Variants of a minibinder against Neuritin-A

The target is Neuritin-A from Xenopus laevis.

Target sequence: TGKCDAVFKGLSDCMLTLGDKVANYPQDLEEKKNLDTICSYWDDFHVCTVTALADCQEGAADIWEKLKRQSKNLNIQGSLFELCPGS

Starting binder sequence: EAAAIRAARRGLRPLFREAKRILRYLAEERGNKEARILLEHMILFEEELMDFFGDDAREEQAREEAAAAHN

Co-folded model of the target and the binder:
């Protein structure tokens, strides 16, 4: 069962990367480019977390499948799974 | 094992909080609607992740209790 213990370091690295990207969000970006930028951050986060969870009992697929399902059921202003290419 | 998972969850909480704070700023103060969307997805991801590890922590604790009872 200890396969999930190392996952927390990987997830922390993913969160630090995402946090840095949003903290450095370009101040002069045209509004029409916001979706492409946010989608890029989301996709990189997705890949990062899948990698981090790879050794943890199919955890990545389960978490992301549940997230996709929840994104359709909550009052969210659009699902990134539908708005972003390559999702 | 369960204690390590709980400690790791505590380490992740401030990272989620900071990312959400920045995304909320982008959405509310800079008018970035797409940052609001990402914020909502990060909230859901955090919830699903904590649920996942809560189940794993519970499973590990039950195994430890079974082993202790056997001894």

All structures, and all effects of mutations on binding, are computed rather than measured.

Trial 1 makes the binder mutations I22V, A35V and F52K, and predicted affinity is lower than for the starting design, which remains the baseline. Binder F52 lies against target C56, G59 and I63. Lysine keeps the I63 contact and adds hydrogen bonds and a salt bridge to target D62, but gives up the aromatic packing. Binder V22 no longer reaches target A23, while V35 gains target Y25. The new polar contacts may not repay the lost hydrophobic ones, though no mutation is isolated here.

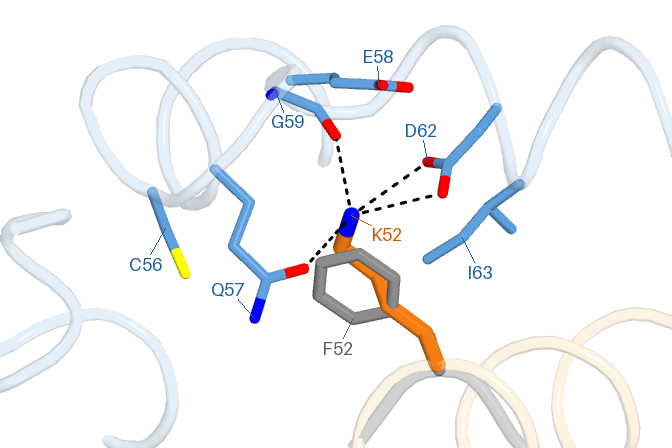
F52K beside target C56, Q57, G59, D62 and I63, with the old side chain gray, the new one orange and target residues blue. In every panel, a dashed line is a polar contact in that particular model; a bond that most other predictions lack is treated as absent in the text.

Trial 2 pairs A8G with D55R and gives slightly higher predicted affinity. Glycine gives up most of the contact that binder A8 makes with target F8. In the second helix, D55 has no steady partner, whereas arginine forms a salt bridge with target D62, despite lying near the positive target K66. That bridge is a plausible source of the small gain. Both mutations enter the baseline.

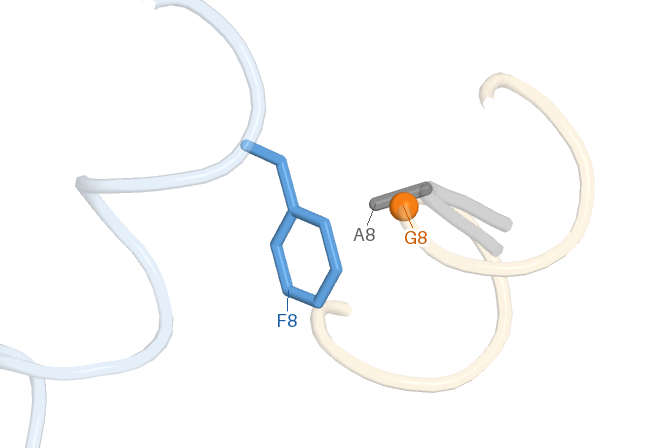
Binder A8G next to target F8.

In trial 3, E34D alone leaves predicted affinity about the same. Both acids sit against target N34, L35 and I38, and the shorter aspartate adds a hydrogen bond to the L35 backbone. Other contacts come and go, with binder L38 losing target L80, for example, so the extra bond seems to bring no net benefit. The baseline keeps E34.

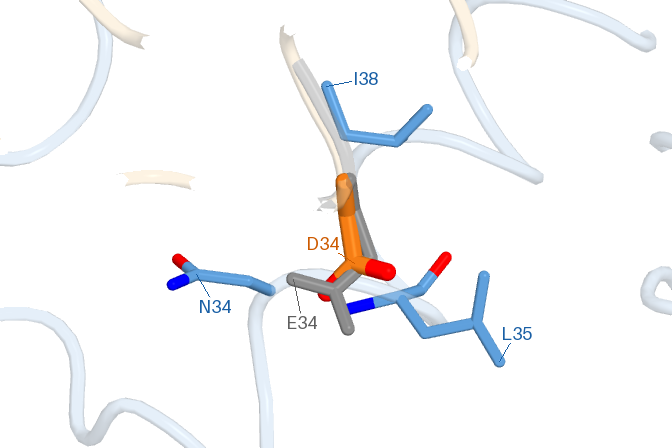
Binder E34D with target N34, L35 and I38.

Trial 4 combines R30N and M42L, with little change in predicted affinity. Asparagine loses the hydrogen bond from binder R30 to the backbone of target Q27. Leucine at binder position 42 meets the same target residues as methionine, namely M15, L18 and F45. This suggests that the patch accepts either hydrophobic side chain and that the hydrogen bond is dispensable. Neither mutation is kept.

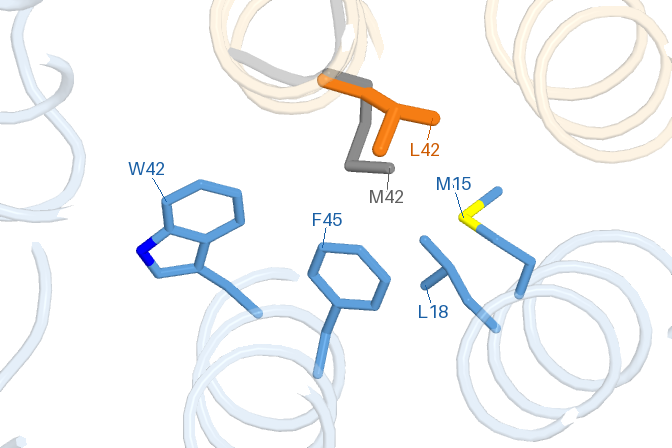
Binder M42L among target M15, L18, W42 and F45.

Trial 5 introduces L15Q, H41V and F45M. Predicted affinity is far lower, and the baseline stands. The variant cannot be placed reliably on the target, so only the old contacts offer an explanation. Binder L15 covers target S12, M15 and L16. H41 fits among target W42, S71, L74 and S79 to F81, hydrogen bonding to the L80 backbone. Binder F45 sits among target F45, T49, I63, W64 and L67. Making one site polar and removing rings from the others probably disrupts the core of the interface, but each mutation's share is unknown.

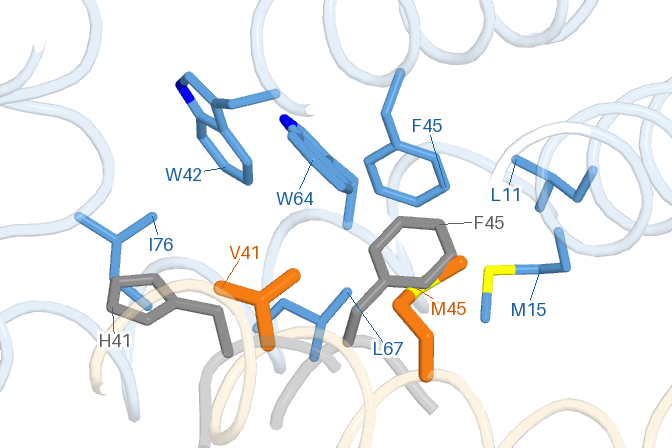
Binder H41V and F45M with target residues including W42, F45, W64 and L67.

With E1K and M42L in trial 6, predicted affinity is essentially unchanged. Lysine removes the negative charge that binder E1 places near target D5, and the residue makes backbone hydrogen bonds with target T1. Binder L42 again preserves the methionine's contacts. Relieving repulsion at the chain's end appears to be worth little, perhaps because a terminus can move freely. The baseline stays as it is.

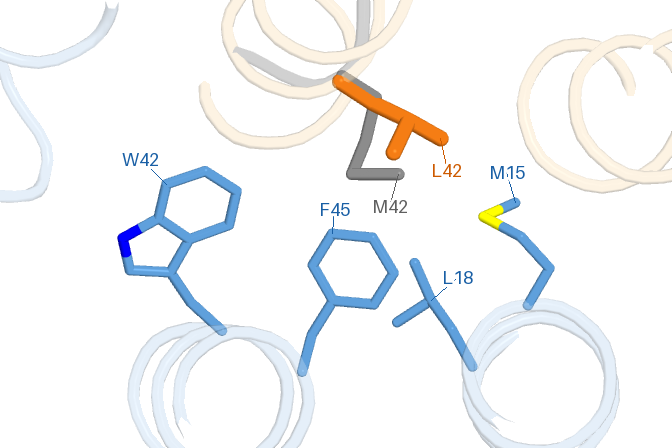
The binder's M42L site, shown with target M15, L18, W42 and F45.

Trial 7 applies E1N, G8M and F52N, and predicted affinity comes out far lower. Binder N1 only grazes target T1. M8 reaches target V7 and F8, but binder I5 and R9 lose their contacts with F8, as if the larger side chain displaces the first helix. N52 retains target I63 and loses C56 and G59. As in trial 1, a polar replacement for F52 accompanies a decline, although the other mutations may contribute. None is carried forward.

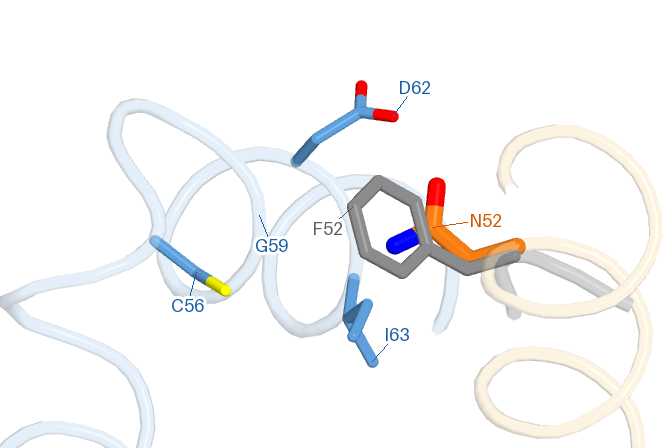
Binder F52N near target C56, G59, D62 and I63.

Trial 8 brings together E1S, A19V and E34D. Predicted affinity is higher, and this variant becomes the baseline. Binder A19 only brushes target M15 and V22, whereas valine rests against M15 and L18. Serine removes the charge clash with target D5, and D34 again bonds to the backbone of target L35. Since E34D alone is neutral, and losing E1 brings no evident gain in trial 6, better hydrophobic filling by V19 is the likeliest explanation, though it is not tested alone.

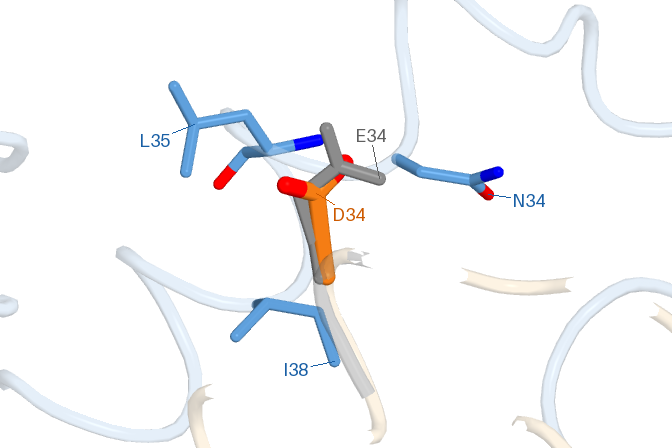
The binder's E34D site against target N34, L35 and I38.

Trial 9 tests A4P and E40I, which leave predicted affinity roughly level with the baseline. Proline loses the faint contacts of binder A4 with target D5 and F8, and neighboring contacts along the first helix rearrange. At binder position 40, isoleucine touches target I76 where glutamate touches L74. This looks like an even exchange of nonpolar partners, and the mutations are dropped.

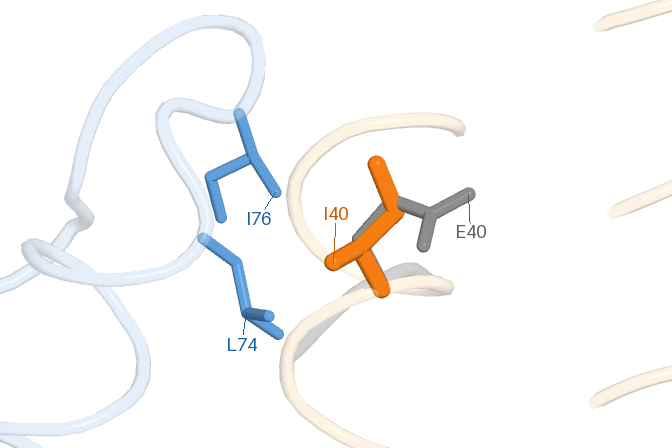
Binder E40I with target L74 and I76.

For I5D, L26Y and K33N in trial 10, predicted affinity is lower, so the baseline holds. Aspartate at binder position 5 puts a negative charge close to target D5 and against the nonpolar ring of target F8. Y26 keeps the leucine's contact with target Y25 and adds a hydrogen bond to target Q27, while N33 loses a marginal contact with target Q77. Nearby, binder N32 loses its hydrogen bond and packing with target N34. Either that loss or the poorly placed acid could account for the decline.

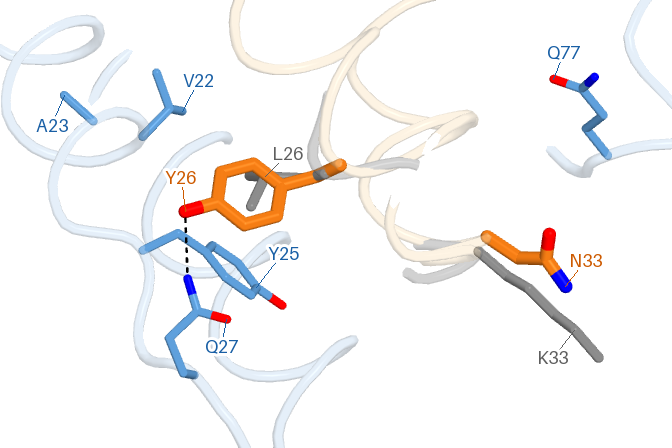
Binder L26Y and K33N with target V22, A23, Y25, Q27 and Q77.

Trial 11 makes I37V and L44I, and predicted affinity hardly moves. Binder V37 still meets target Q77 and L80, and I44 still meets target L67, Q70 and L74. Both sites seem to tolerate a modest change in shape when the side chain remains aliphatic. The baseline retains I37 and L44.

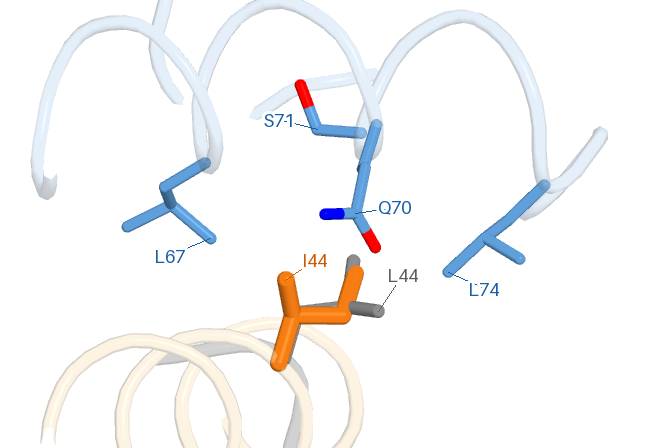
Binder L44I beside target L67, Q70, S71 and L74.

In trial 12, H41F and L44T give far lower predicted affinity and are discarded. No trustworthy bound arrangement emerges, so the new contacts are unknown. Phenylalanine is bulkier than binder H41 and cannot make its side-chain hydrogen bond to the target L80 backbone. Threonine offers less hydrophobic surface than L44 to target L67 and L74, and is less favorable in a helix. Poor fit at either position, or both, could be responsible.

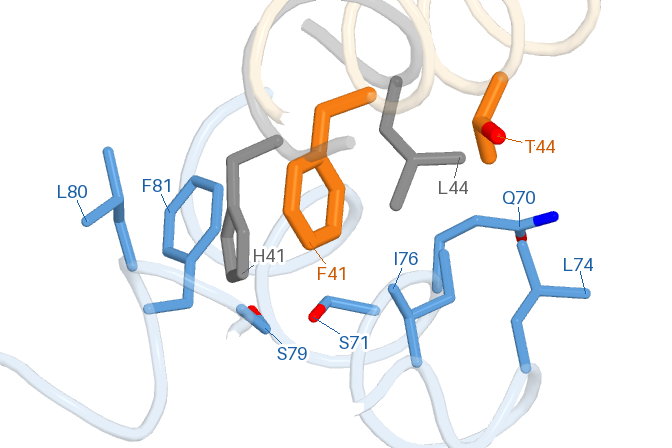
Binder H41F and L44T with target residues including Q70, S71, L74, L80 and F81.

Trial 13 combines N32D, E40Q and Q61E, with lower predicted affinity as the result. Binder N32, in the loop between the helices, hydrogen bonds to target Y25 and N34. Aspartate keeps Y25 but loses N34, possibly because its side chain cannot donate a hydrogen bond. Q40 keeps target L74 and adds Q77, and binder position 61 has no stable contact before or after. The loop mutation is the most plausible cause, without being isolated. The baseline is unchanged.

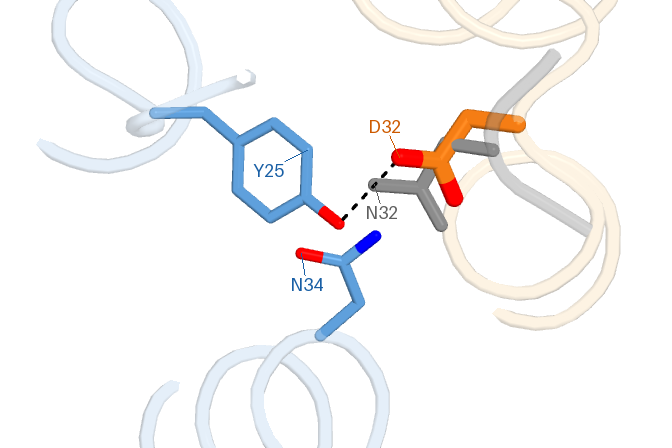
Binder N32D with target Y25 and N34.

Trial 14 makes the single mutation D56L, and predicted affinity is slightly higher. Binder D56 scarcely reaches target C4, whereas leucine settles against C4 and Q57. The gain belongs to this mutation, and probably comes from extending the nonpolar face of the second helix beyond F52 and F53. L56 joins the baseline.

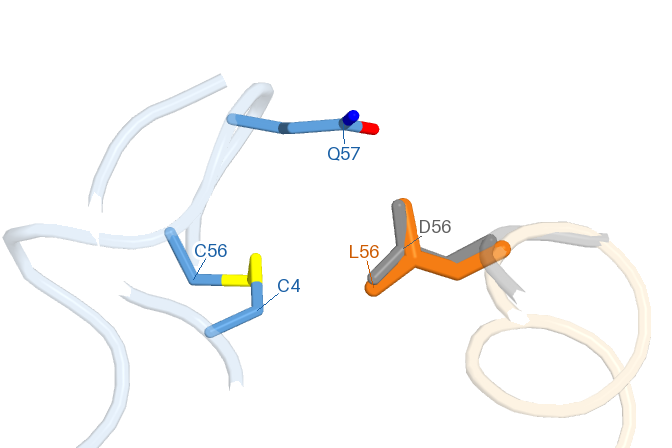
Binder D56L near target C4, C56 and Q57.

Trial 15 tests H41M alone and finds predicted affinity about equal to the baseline's. Methionine keeps contact with target W42, S71, S79 and L80, trades L74 for F81, and lacks the hydrogen bond to the L80 backbone. That bond therefore appears dispensable when a flexible side chain fills the space. Valine and phenylalanine may fit less well, or the declines in trials 5 and 12 may come from the accompanying mutations. H41 stays.

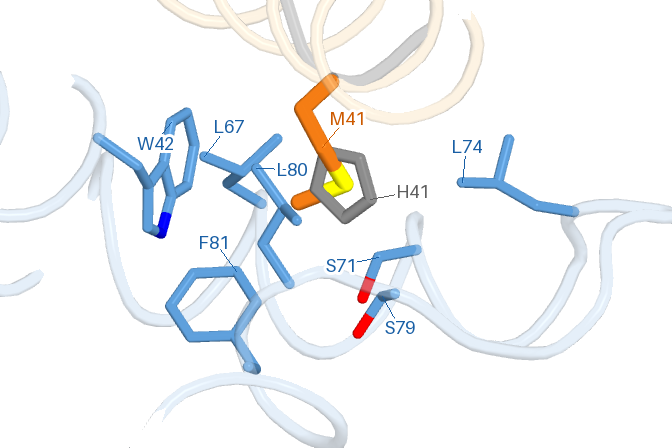
Binder H41M among target W42, S71, L74, S79, L80 and F81.

With D34F and F53L in trial 16, predicted affinity shows no clear change. Binder F34 loses the hydrogen bond to target L35 but keeps the aspartate's packing partners and adds target E31, which also forms a salt bridge with binder K33. L53 holds on to target F8 while losing V7 and L11. The gains and losses may offset each other, or both may be minor. Neither mutation is adopted.

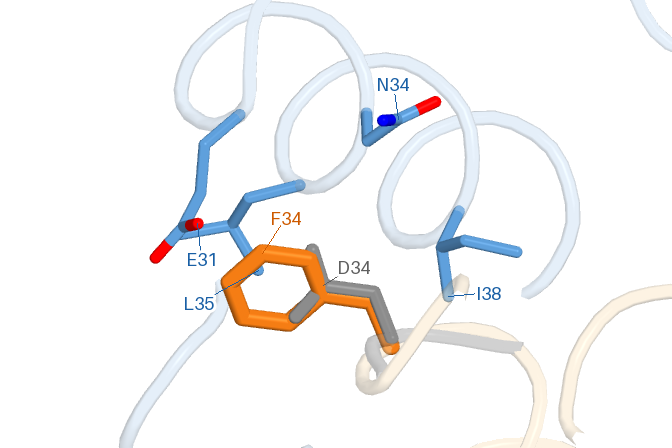
Binder D34F with target E31, N34, L35 and I38.

The best design overall is the baseline set in trial 14, carrying E1S, A8G, A19V, E34D, D55R and D56L. Its predicted affinity is far higher than the starting design's, and its interface is modelled with confidence.

Final binder sequence: SAAAIRAGRRGLRPLFREVKRILRYLAEERGNKDARILLEHMILFEEELMDFFGRLAREEQAREEAAAAHN

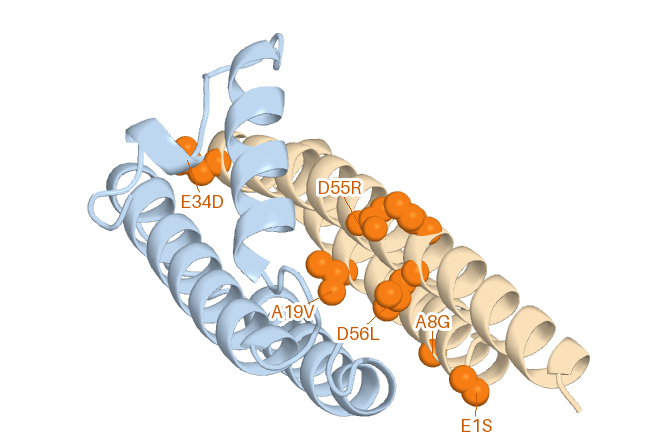
The whole final complex, with the target pale blue, the binder pale orange and side chains that differ from the start as orange spheres.

Against this target, the predictions favor a broad hydrophobic face spread over two helices. On the first, binder L12, L15, F16, V19, I22, L23 and L26 follow the target surface from F8 to Y25, with valine apparently preferable to alanine at position 19. On the second, I37, L38, H41, M42, L44 and F45 cover the region around target W42, F45, L67 and L80, and L49, F52, F53 and L56 continue toward target L11, I63 and C4. Binder position 41 accepts histidine or methionine, positions 37, 42 and 44 accept similar aliphatic residues, and position 56 does slightly better with leucine than with aspartate.

Among the polar sites, binder position 34 is permissive, while N32 seems worth keeping for its hydrogen bonds. R55 arrives with a small gain, but its salt bridge to target D62 is not a steady feature of the final model. The changes to avoid, each seen only alongside other mutations, are polar residues at binder positions 15, 44 and 52, acids at 5 and 32, valine or phenylalanine at 41, and methionine at 8 or 45. Overall, the predictions favor preserving and extending nonpolar packing more than adding hydrogen bonds at the edges.